Nanobody designs against a Companilactobacillus transcriptional regulator

The target was a transcriptional regulator from Companilactobacillus.

Target sequence: MFSYGKDTIAVAPGATIYEQIVDRKITISDFSQKIGMNKKDTEQLFTGKIEITPEIANKLTKILGIPTTFWLNMEAQYRDDLKQIKLEQKDSGCNFSKIEN

Starting nanobody: QVQLQESGGGLVQAGGSLRLSCAASGNIAHLYIMGWYRQAPGKERELVASINVFDSTNYADSVKGRFTISRDNAKNTVYLQMNSLKPEDTAVYYCAAGRGYIYVPYGDPNAPYNYWGQGTQVTVSS

This is the structural model for those sequences.
């Protein structure tokens, strides 16, 4: 067990985007064209390095039929989870047994 | 419901080469990243190499230039080509696969992987 007591896992909205396009038989190449991103930017969207803006959320709604509020809520949750992980990292030296790499 | 089957381990002389294979089966369409971890006796499990659906790779510093990860999508198989093997590469090598990218705090080497193989022994004799 590597984590002090928990429990905060940040999952990028891009993981959900990937699952949706796979379920719909949309290739990464077709998705890139529909979202208007090159291969590099598409990877960054999927890995959470590009923020899902309202503009991107609207495009996701057009491509996938899932409401913009869903995507914006997932982005907000992801960014909050990243903040929480950073706080847990600050606190880990006080309360943890740790497993070294 | 993902099964990972490693193969290709064994005994090899220092300076030799091995190629590990990991075949994924089951509900695999949503796998996002695959990789190899290793664990030597008395040591912590460590990331060796990973590859995502964009063919972006990551390597441990200790294996850069010697090991190469690759994927054959038609076979749902990931390979680890290990060249210039050293006795310190002796370990059980585990295939791992995950559905999502996870940012984790310092040093959780098992994230973002949800699925693990049973492991294959690699022994490098001097």
């Amino acid at each position: 067990m590597f984590s002090y007591g928990k429990d905060t896992i940040a999952v990028a909205p891009g993981a959900t985007i990937y699952e949706q396009i796979v379920d719909r038989k949309i290739t990464i190449s077709d998705f890139s064209q529909k979202i208007g991103m090159n291969k590099k930017d598409t990877e960054q969207l999927f890995t959470g390095k590009i923020e899902i803006t309202p503009e991107i959320a609207n495009k996701l709604t057009k491509i996938l039929g899932i409401p913009t509020t869903f995507w914006l809520n997932m982005e907000a949750q992801y960014r909050d989870d990243l903040k929480q992980i950073k706080l847990e990292q600050k606190d880990s030296g006080c309360n943890f047994s740790k497993i070294e790499n | 419901q993902v099964q990972l089957q490693e193969s290709g381990g064994g005994l090899v002389q220092a300076g030799g080469s091995l190629r590990l294979s990991c075949a994924a089966s089951g509900n695999i369409a949503h796998l996002y990243i695959m990789g190899w971890y290793r664990q030597a006796p008395g040591k912590e499990r460590e990331l060796v190499a990973s590859i995502n659906v964009f063919d972006s790779t990551n390597y441990a510093d200790s294996v850069k230039g010697r090991f190469t990860i690759s994927r054959d999508n038609a076979k749902n198989t990931v390979y680890l080509q290990m060249n210039s093997l050293k006795p310190e590469d002796t370990a059980v090598y585990y295939c791992a696969a995950g559905r999502g990218y996870i940012y984790v705090p310092y040093g959780d080497p098992n994230a973002p992987y949800n699925y693990w193989g049973q492991g294959t022994q690699v022994t490098v004799s001097s």

All structures and binding effects described here were computed rather than measured.

1. The first mutant made the replacements V53W, S56L and G100D in the starting nanobody. In CDR2, V53 had rested against target Y18 and I28, and S56 had hydrogen-bonded to target E43; in CDR3, G100 had grazed target A15. The predicted consequence for complex formation was a loss, leaving the starting design as the current lead. No reliable pose emerged, so crowding by tryptophan and loss of the serine hydroxyl were only possible causes.

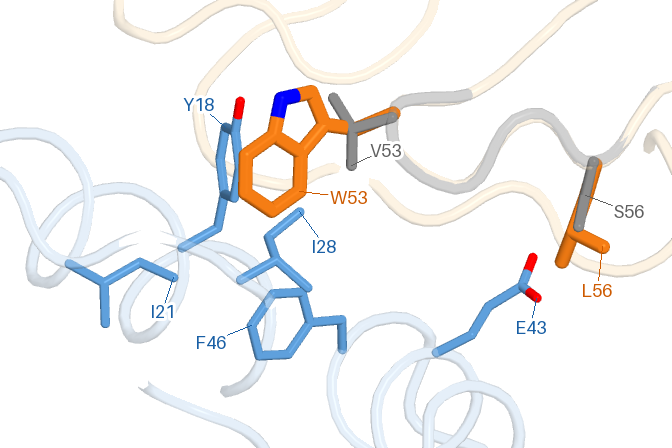
V53W and S56L laid onto the earlier pose near target Y18, I28 and E43, with old side chains gray, new ones orange and target residues blue. In every panel, a dashed line is a polar contact in that particular model; a bond that most other predictions lack is treated as absent in the text.

2. This mutant combined H30Y and I102V. In CDR1, H30 had touched target E19 and V22 and hydrogen-bonded to D23, while I102 in CDR3 had no lasting contact. The model reported improved binding, and the mutant became the current lead. Y30 kept those contacts and also lay against target D23, whereas V102 only brushed target A10, V11 and A15. The larger ring plausibly covered the helix better, although neither replacement was tested alone.

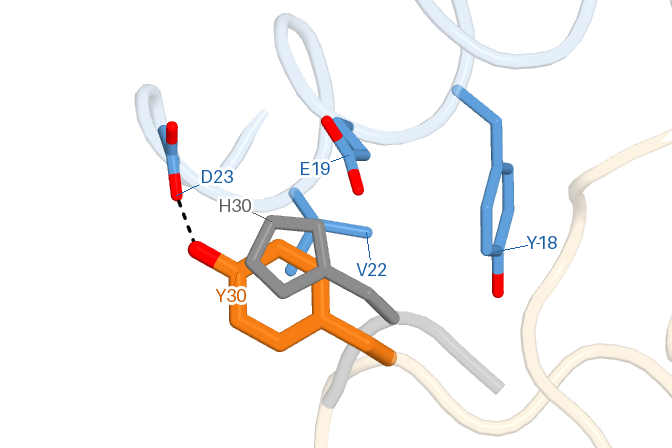
H30Y beside target Y18, E19, V22 and D23.

3. Y32F removed the hydroxyl from a CDR1 ring that had leaned on target Y18. The modeled complex suggested much tighter binding than for the current lead, and the replacement was carried forward. In a shifted pose, F32 reached target F46 and T47 as well as Y18, and binder Y101 settled against target A12. This largely hydrophobic patch probably preferred a ring with no polar tip to bury.

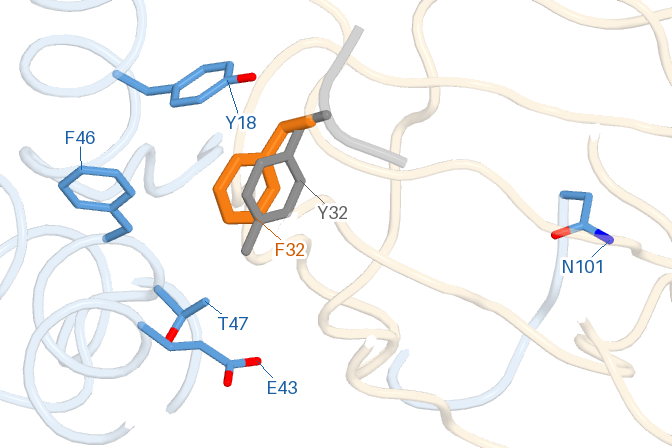
Y32F among target Y18, F46 and T47.

4. Y30K was paired with Y106S. Y30 had covered target E19, V22 and D23, and Y106 in CDR3 had touched target K6. With both in place, predicted binding was far weaker than for the current lead. The nanobody sat differently: K30 touched target E19 and formed a salt bridge with D23 but left V22, and S106 had no stable partner. The new charge pair apparently could not offset the lost ring contacts.

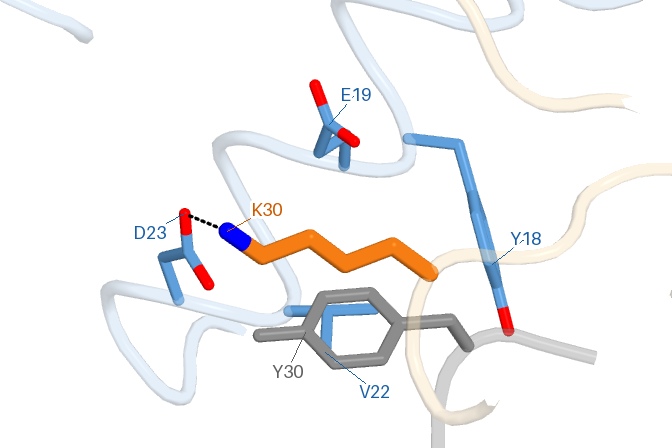
Y30K near target E19, V22 and D23.

5. Y30F and Y106F removed the hydroxyls from the same tyrosines, the first of which had hydrogen-bonded to target D23 while the second touched target K6. When the pair was modeled, the complex was strongly destabilized. In a shifted pose, F30 still met target E19 and D23 but lost V22 and the hydrogen bond, F106 had no lasting contact, and binder Y101 stopped packing against target A12. At least one hydroxyl seemed important, most plausibly that of Y30.

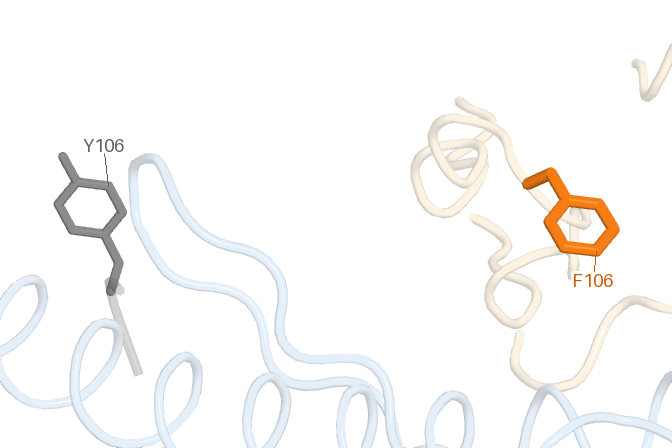
Y106F, with the old binder laid onto the new pose and no target residue near enough to draw.

6. This mutant carried F32V, Y106M and G107Y. F32 had bridged target Y18, F46 and T47, Y106 had met target K6, and G107 had no regular partner. I read the prediction as a loss for binding. V32 retained only target Y18, M106 found target F96, and Y107 stayed free. The shifted pose made new contacts through binder I33 and F54 but broke the backbone hydrogen bond between binder L31 and target Y18. Valine was probably too short to span the patch, though its effect was not isolated.

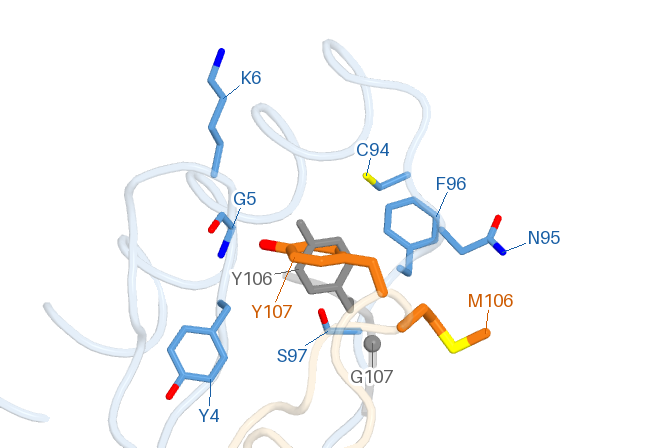
Y106M and G107Y near target K6, C94 and F96.

7. F54W came with G100S and Y106S. In CDR2, F54 had nestled among target I28, K39, T42, E43 and F46; G100 had skimmed target A15, and Y106 had touched target K6. For complex formation, the computed result was a large loss. The mutant could not be placed with confidence, so contacts gave no explanation, although tryptophan may have been too bulky for this site.

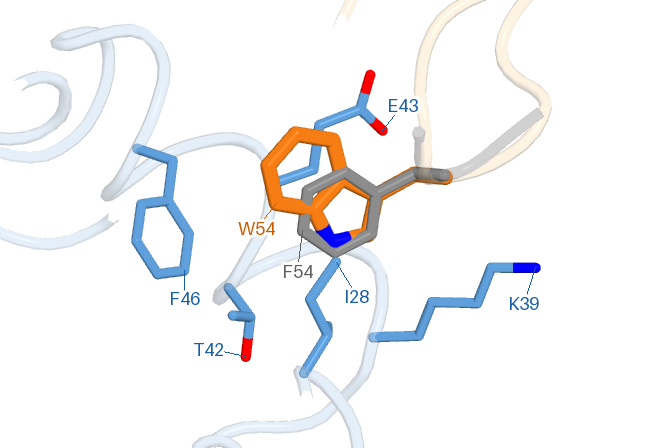
F54W with target I28, K39, T42, E43 and F46.

8. A29M, R99Y and V102M were made together. A29 in CDR1 had lightly touched target Y18 and V22; in CDR3, R99 had formed a salt bridge with target E19, and V102 had rested on target V11. Model output indicated impaired binding. As the pose shifted, M29 pressed on target V22, but Y99 found no partner, M102 only grazed target A10, and binder Y101 lost packing against target A12 and T47. Losing the salt bridge was one likely contributor.

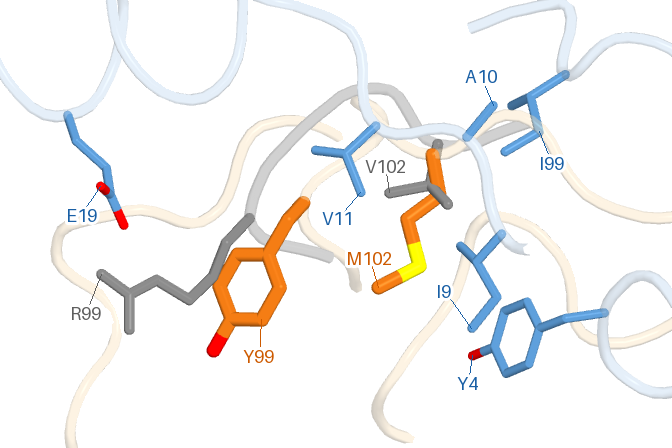
V102M and R99Y near target A10, V11 and E19.

9. Y30V alone replaced the ring that had lain across target E19, V22 and D23 and hydrogen-bonded to D23. The modeled complex pointed to looser binding than for the current lead. The pose shifted, and V30 made only glancing contact with target Y18 and V22. Hydrophobicity alone therefore seemed insufficient here without tyrosine's reach and polar tip.

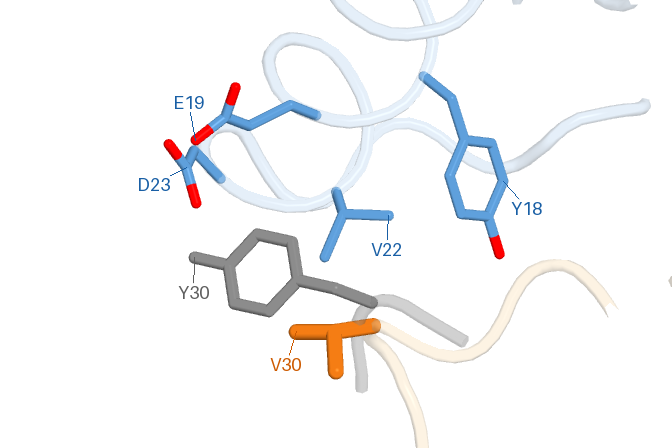
Y30V beside target Y18, E19, V22 and D23.

10. A29G and Y30N shrank two CDR1 neighbors. A29 had brushed target Y18 and V22, and Y30 had spanned target E19, V22 and D23. With these replacements, binding was expected to be much weaker than for the current lead. G29 kept the light contacts, but N30 held only target V22. The shifted pose brought binder Y106 onto target Q89 and separated binder R99 from target E19. Asparagine probably lacked reach, and glycine may have loosened the loop.

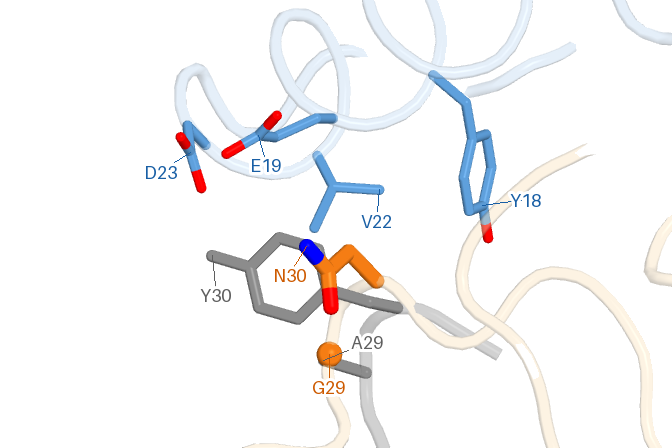
Y30N and A29G near target Y18, E19, V22 and D23.

11. Y30R and S56R put positive charges where the nanobody had hydrogen-bonded to target D23 and E43, respectively. In modeling, the complex was greatly destabilized. Each arginine formed a salt bridge with the corresponding acid, but in a different pose, and R30 lacked tyrosine's packing. The long side chains may have paired their charges at the expense of the surrounding fit.

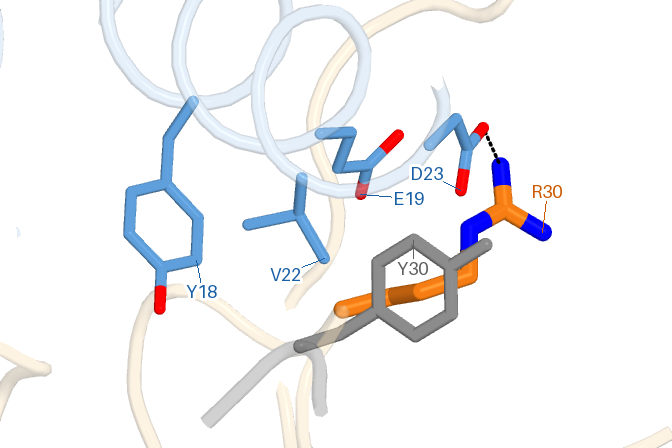
Y30R with target E19, V22 and D23.

12. V104S replaced a CDR3 valine that had sat against I9 on a target strand. As I saw it, this made little difference to predicted binding, and the current lead was kept. S104 only skimmed target I9, suggesting that this hydrophobic contact contributed little.

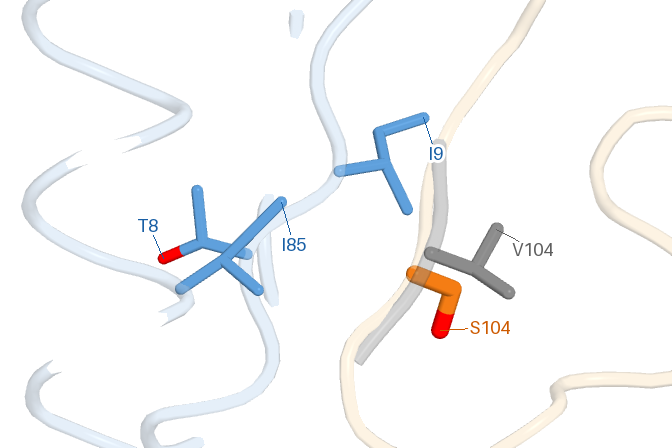
V104S near target T8, I9 and I85.

13. S56D was combined with Y101R. S56 had hydrogen-bonded to target E43, while Y101 had paired backbones with target A12 and touched A12 and T47. The predicted effect on complex formation was a heavy loss. In a different pose, D56 merely brushed target T47, and R101 moved to target T16, M74 and D81, forming a salt bridge with D81. Repulsion between the new aspartate and target E43, loss of the ring, or both could have been responsible.

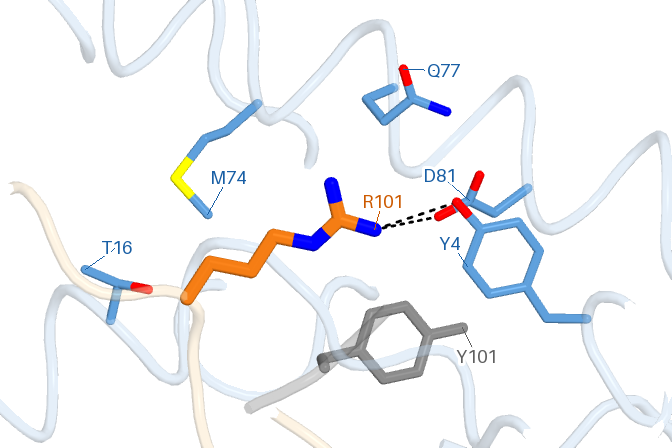
Y101R near target T16, M74 and D81, with the old binder laid onto the new pose.

14. F32Q and F54G removed two rings. F32 had contacted target Y18, F46 and T47, and F54 had occupied the adjoining site around target I28 and F46. The model returned severely impaired binding. It gave no dependable pose, but a polar amide and a glycine presumably left this hydrophobic surface poorly covered.

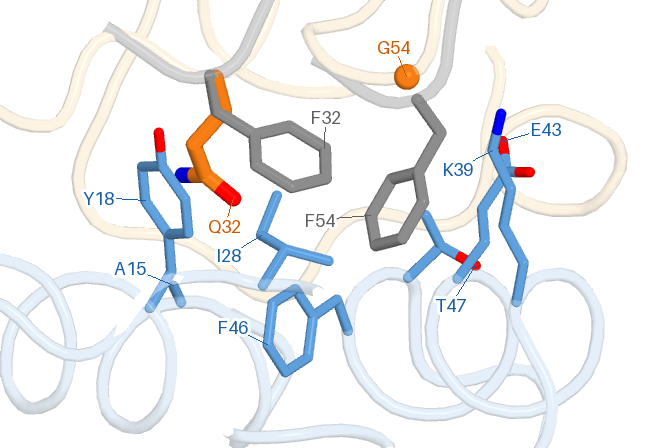
F32Q and F54G laid onto the earlier pose, near target Y18, I28, F46 and T47.

15. P105S, Y106S and A111N all fell in CDR3. P105 had made a backbone hydrogen bond to target Q89, Y106 had touched target K6, and A111 had no persistent contact. The modeled complex suggested tighter binding, and this mutant became the current lead. S105 paired backbones with target T8, hydrogen-bonded to E88 and lay against I85; S106 hydrogen-bonded to target D7, and N111 met target Y4. The shifted pose brought binder I33 and framework Y37 to the target loop around F96, while costing the bond from binder L31 to target Y18 and the packing of binder Y101 against target A12. Unlike proline, serine has a backbone NH, which may have extended the strand pairing, but no replacement was isolated.

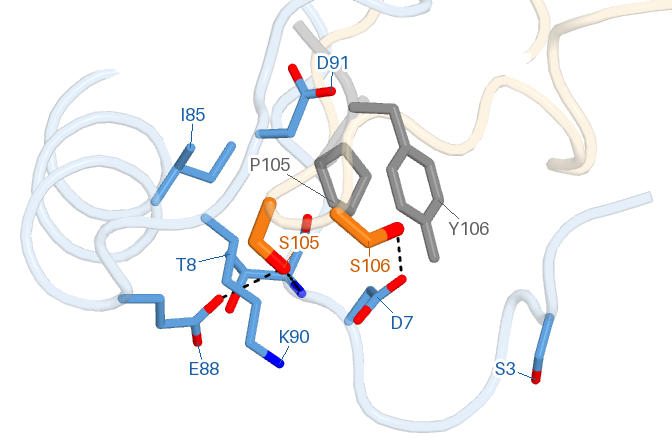
P105S and Y106S near target D7, T8, I85 and E88.

16. I28T and S56T introduced two threonines. The nanobody's I28, in CDR1, had no consistent contact, and S56 had hydrogen-bonded to target E43. With both present, predicted binding was about the same as for the current lead, which was retained. T28 remained free, while T56 kept the bond and added packing against target E43. Preserving the hydroxyl probably explained the tolerance.

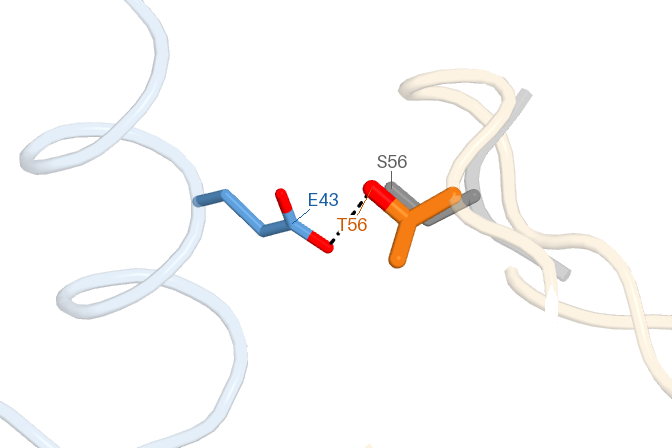
S56T beside target E43.

17. This mutant carried L31Y, R99P and Y103N. L31 had grazed target Y18, and R99 had paired with target E19. Y103 had shared a backbone hydrogen bond with target A10 and lodged among target Y78, L82, S97, K98 and I99. Once modeled, the complex was sharply destabilized. In a different pose, Y31 had no partner, P99 touched target F2, and N103 scarcely reached it. Losing both the salt bridge and a well-enclosed ring likely unseated CDR3, and proline may have distorted it.

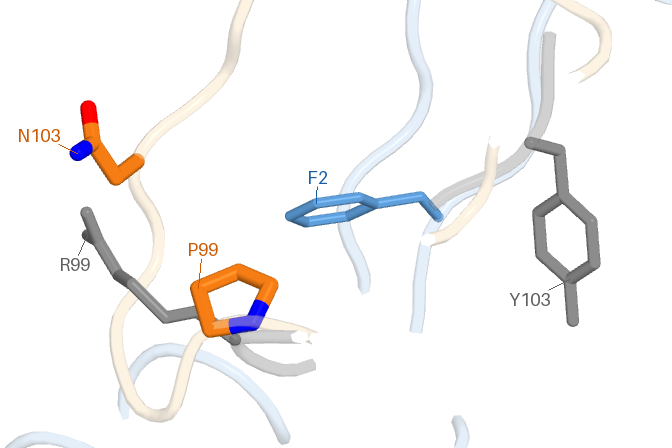
Y103N and R99P near target F2, with the old binder laid onto the new pose.

18. S105F replaced the serine that had hydrogen-bonded to target T8 and E88 and touched I85. To my eye, the computed result was a loss for binding. F105 lay against target E88, Q89 and S92 without those bonds, and the shifted pose cost binder I33 and Y37 contacts around target F96. The ring was probably too large to let the backbone stay beside the target strand.

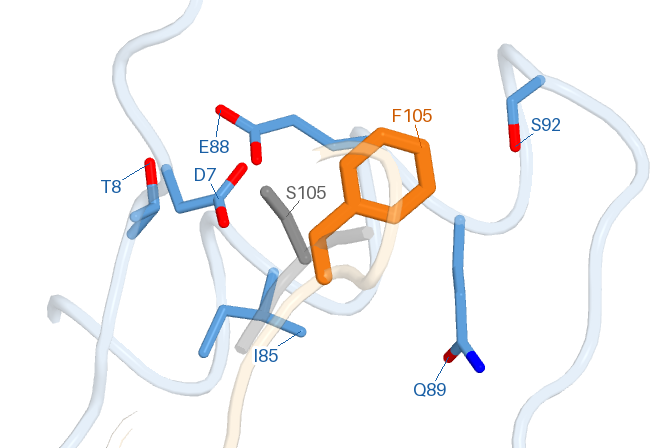
S105F among target T8, E88, Q89 and S92.

19. L31I and M34T changed CDR1 residues that had only brushed target Y18 and F96, respectively. The prediction for complex formation was essentially no difference, and neither replacement was kept. Both new side chains made the same faint contacts, consistent with peripheral roles.

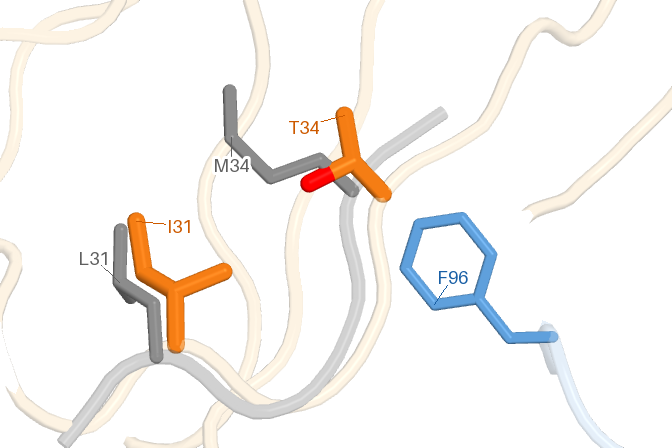
L31I and M34T with target F96.

The best design overall was mutant 15, which carried H30Y, Y32F, I102V, P105S, Y106S and A111N and was predicted to bind far better than the starting nanobody.

Final nanobody: QVQLQESGGGLVQAGGSLRLSCAASGNIAYLFIMGWYRQAPGKERELVASINVFDSTNYADSVKGRFTISRDNAKNTVYLQMNSLKPEDTAVYYCAAGRGYVYVSSGDPNNPYNYWGQGTQVTVSS

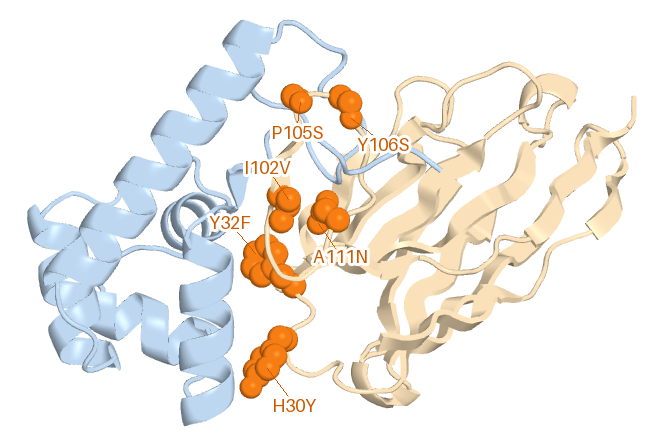
The whole final complex, with the target pale blue, the binder pale orange and side chains that differ from the start as orange spheres.

Against the target's helices, the predictions favored three aromatic binder residues: Y30, which combined packing with a hydrogen bond to target D23; F32, a nonpolar ring across target Y18, F46 and T47; and F54, beside target I28 and F46. Single replacements supported the first two, whereas F54 was only changed alongside other residues. Nearby, binder R99 paired with target E19, while binder N52 and a small hydroxyl side chain at 56, serine or threonine, served target E43.

In CDR3, the favored design paired the backbones of Y101, Y103 and S105 with target A12, A10 and T8, and set the Y103 ring against target Y78 and L82. Serine suited position 105 better than phenylalanine. S106 appeared in one improved mutant and two much poorer ones, so its own value remained unresolved. Binder I33, Y37 and L47 also met target F96, but were never varied.

The predictions argued against shrinking the rings at binder positions 30 and 32 or adding bulk at 105. Less directly, through combined replacements, they disfavored charges at 30 or 56, resizing F54, and giving up R99, Y101 or Y103. Binder positions 28, 31, 34 and 104 tolerated the modest replacements tried.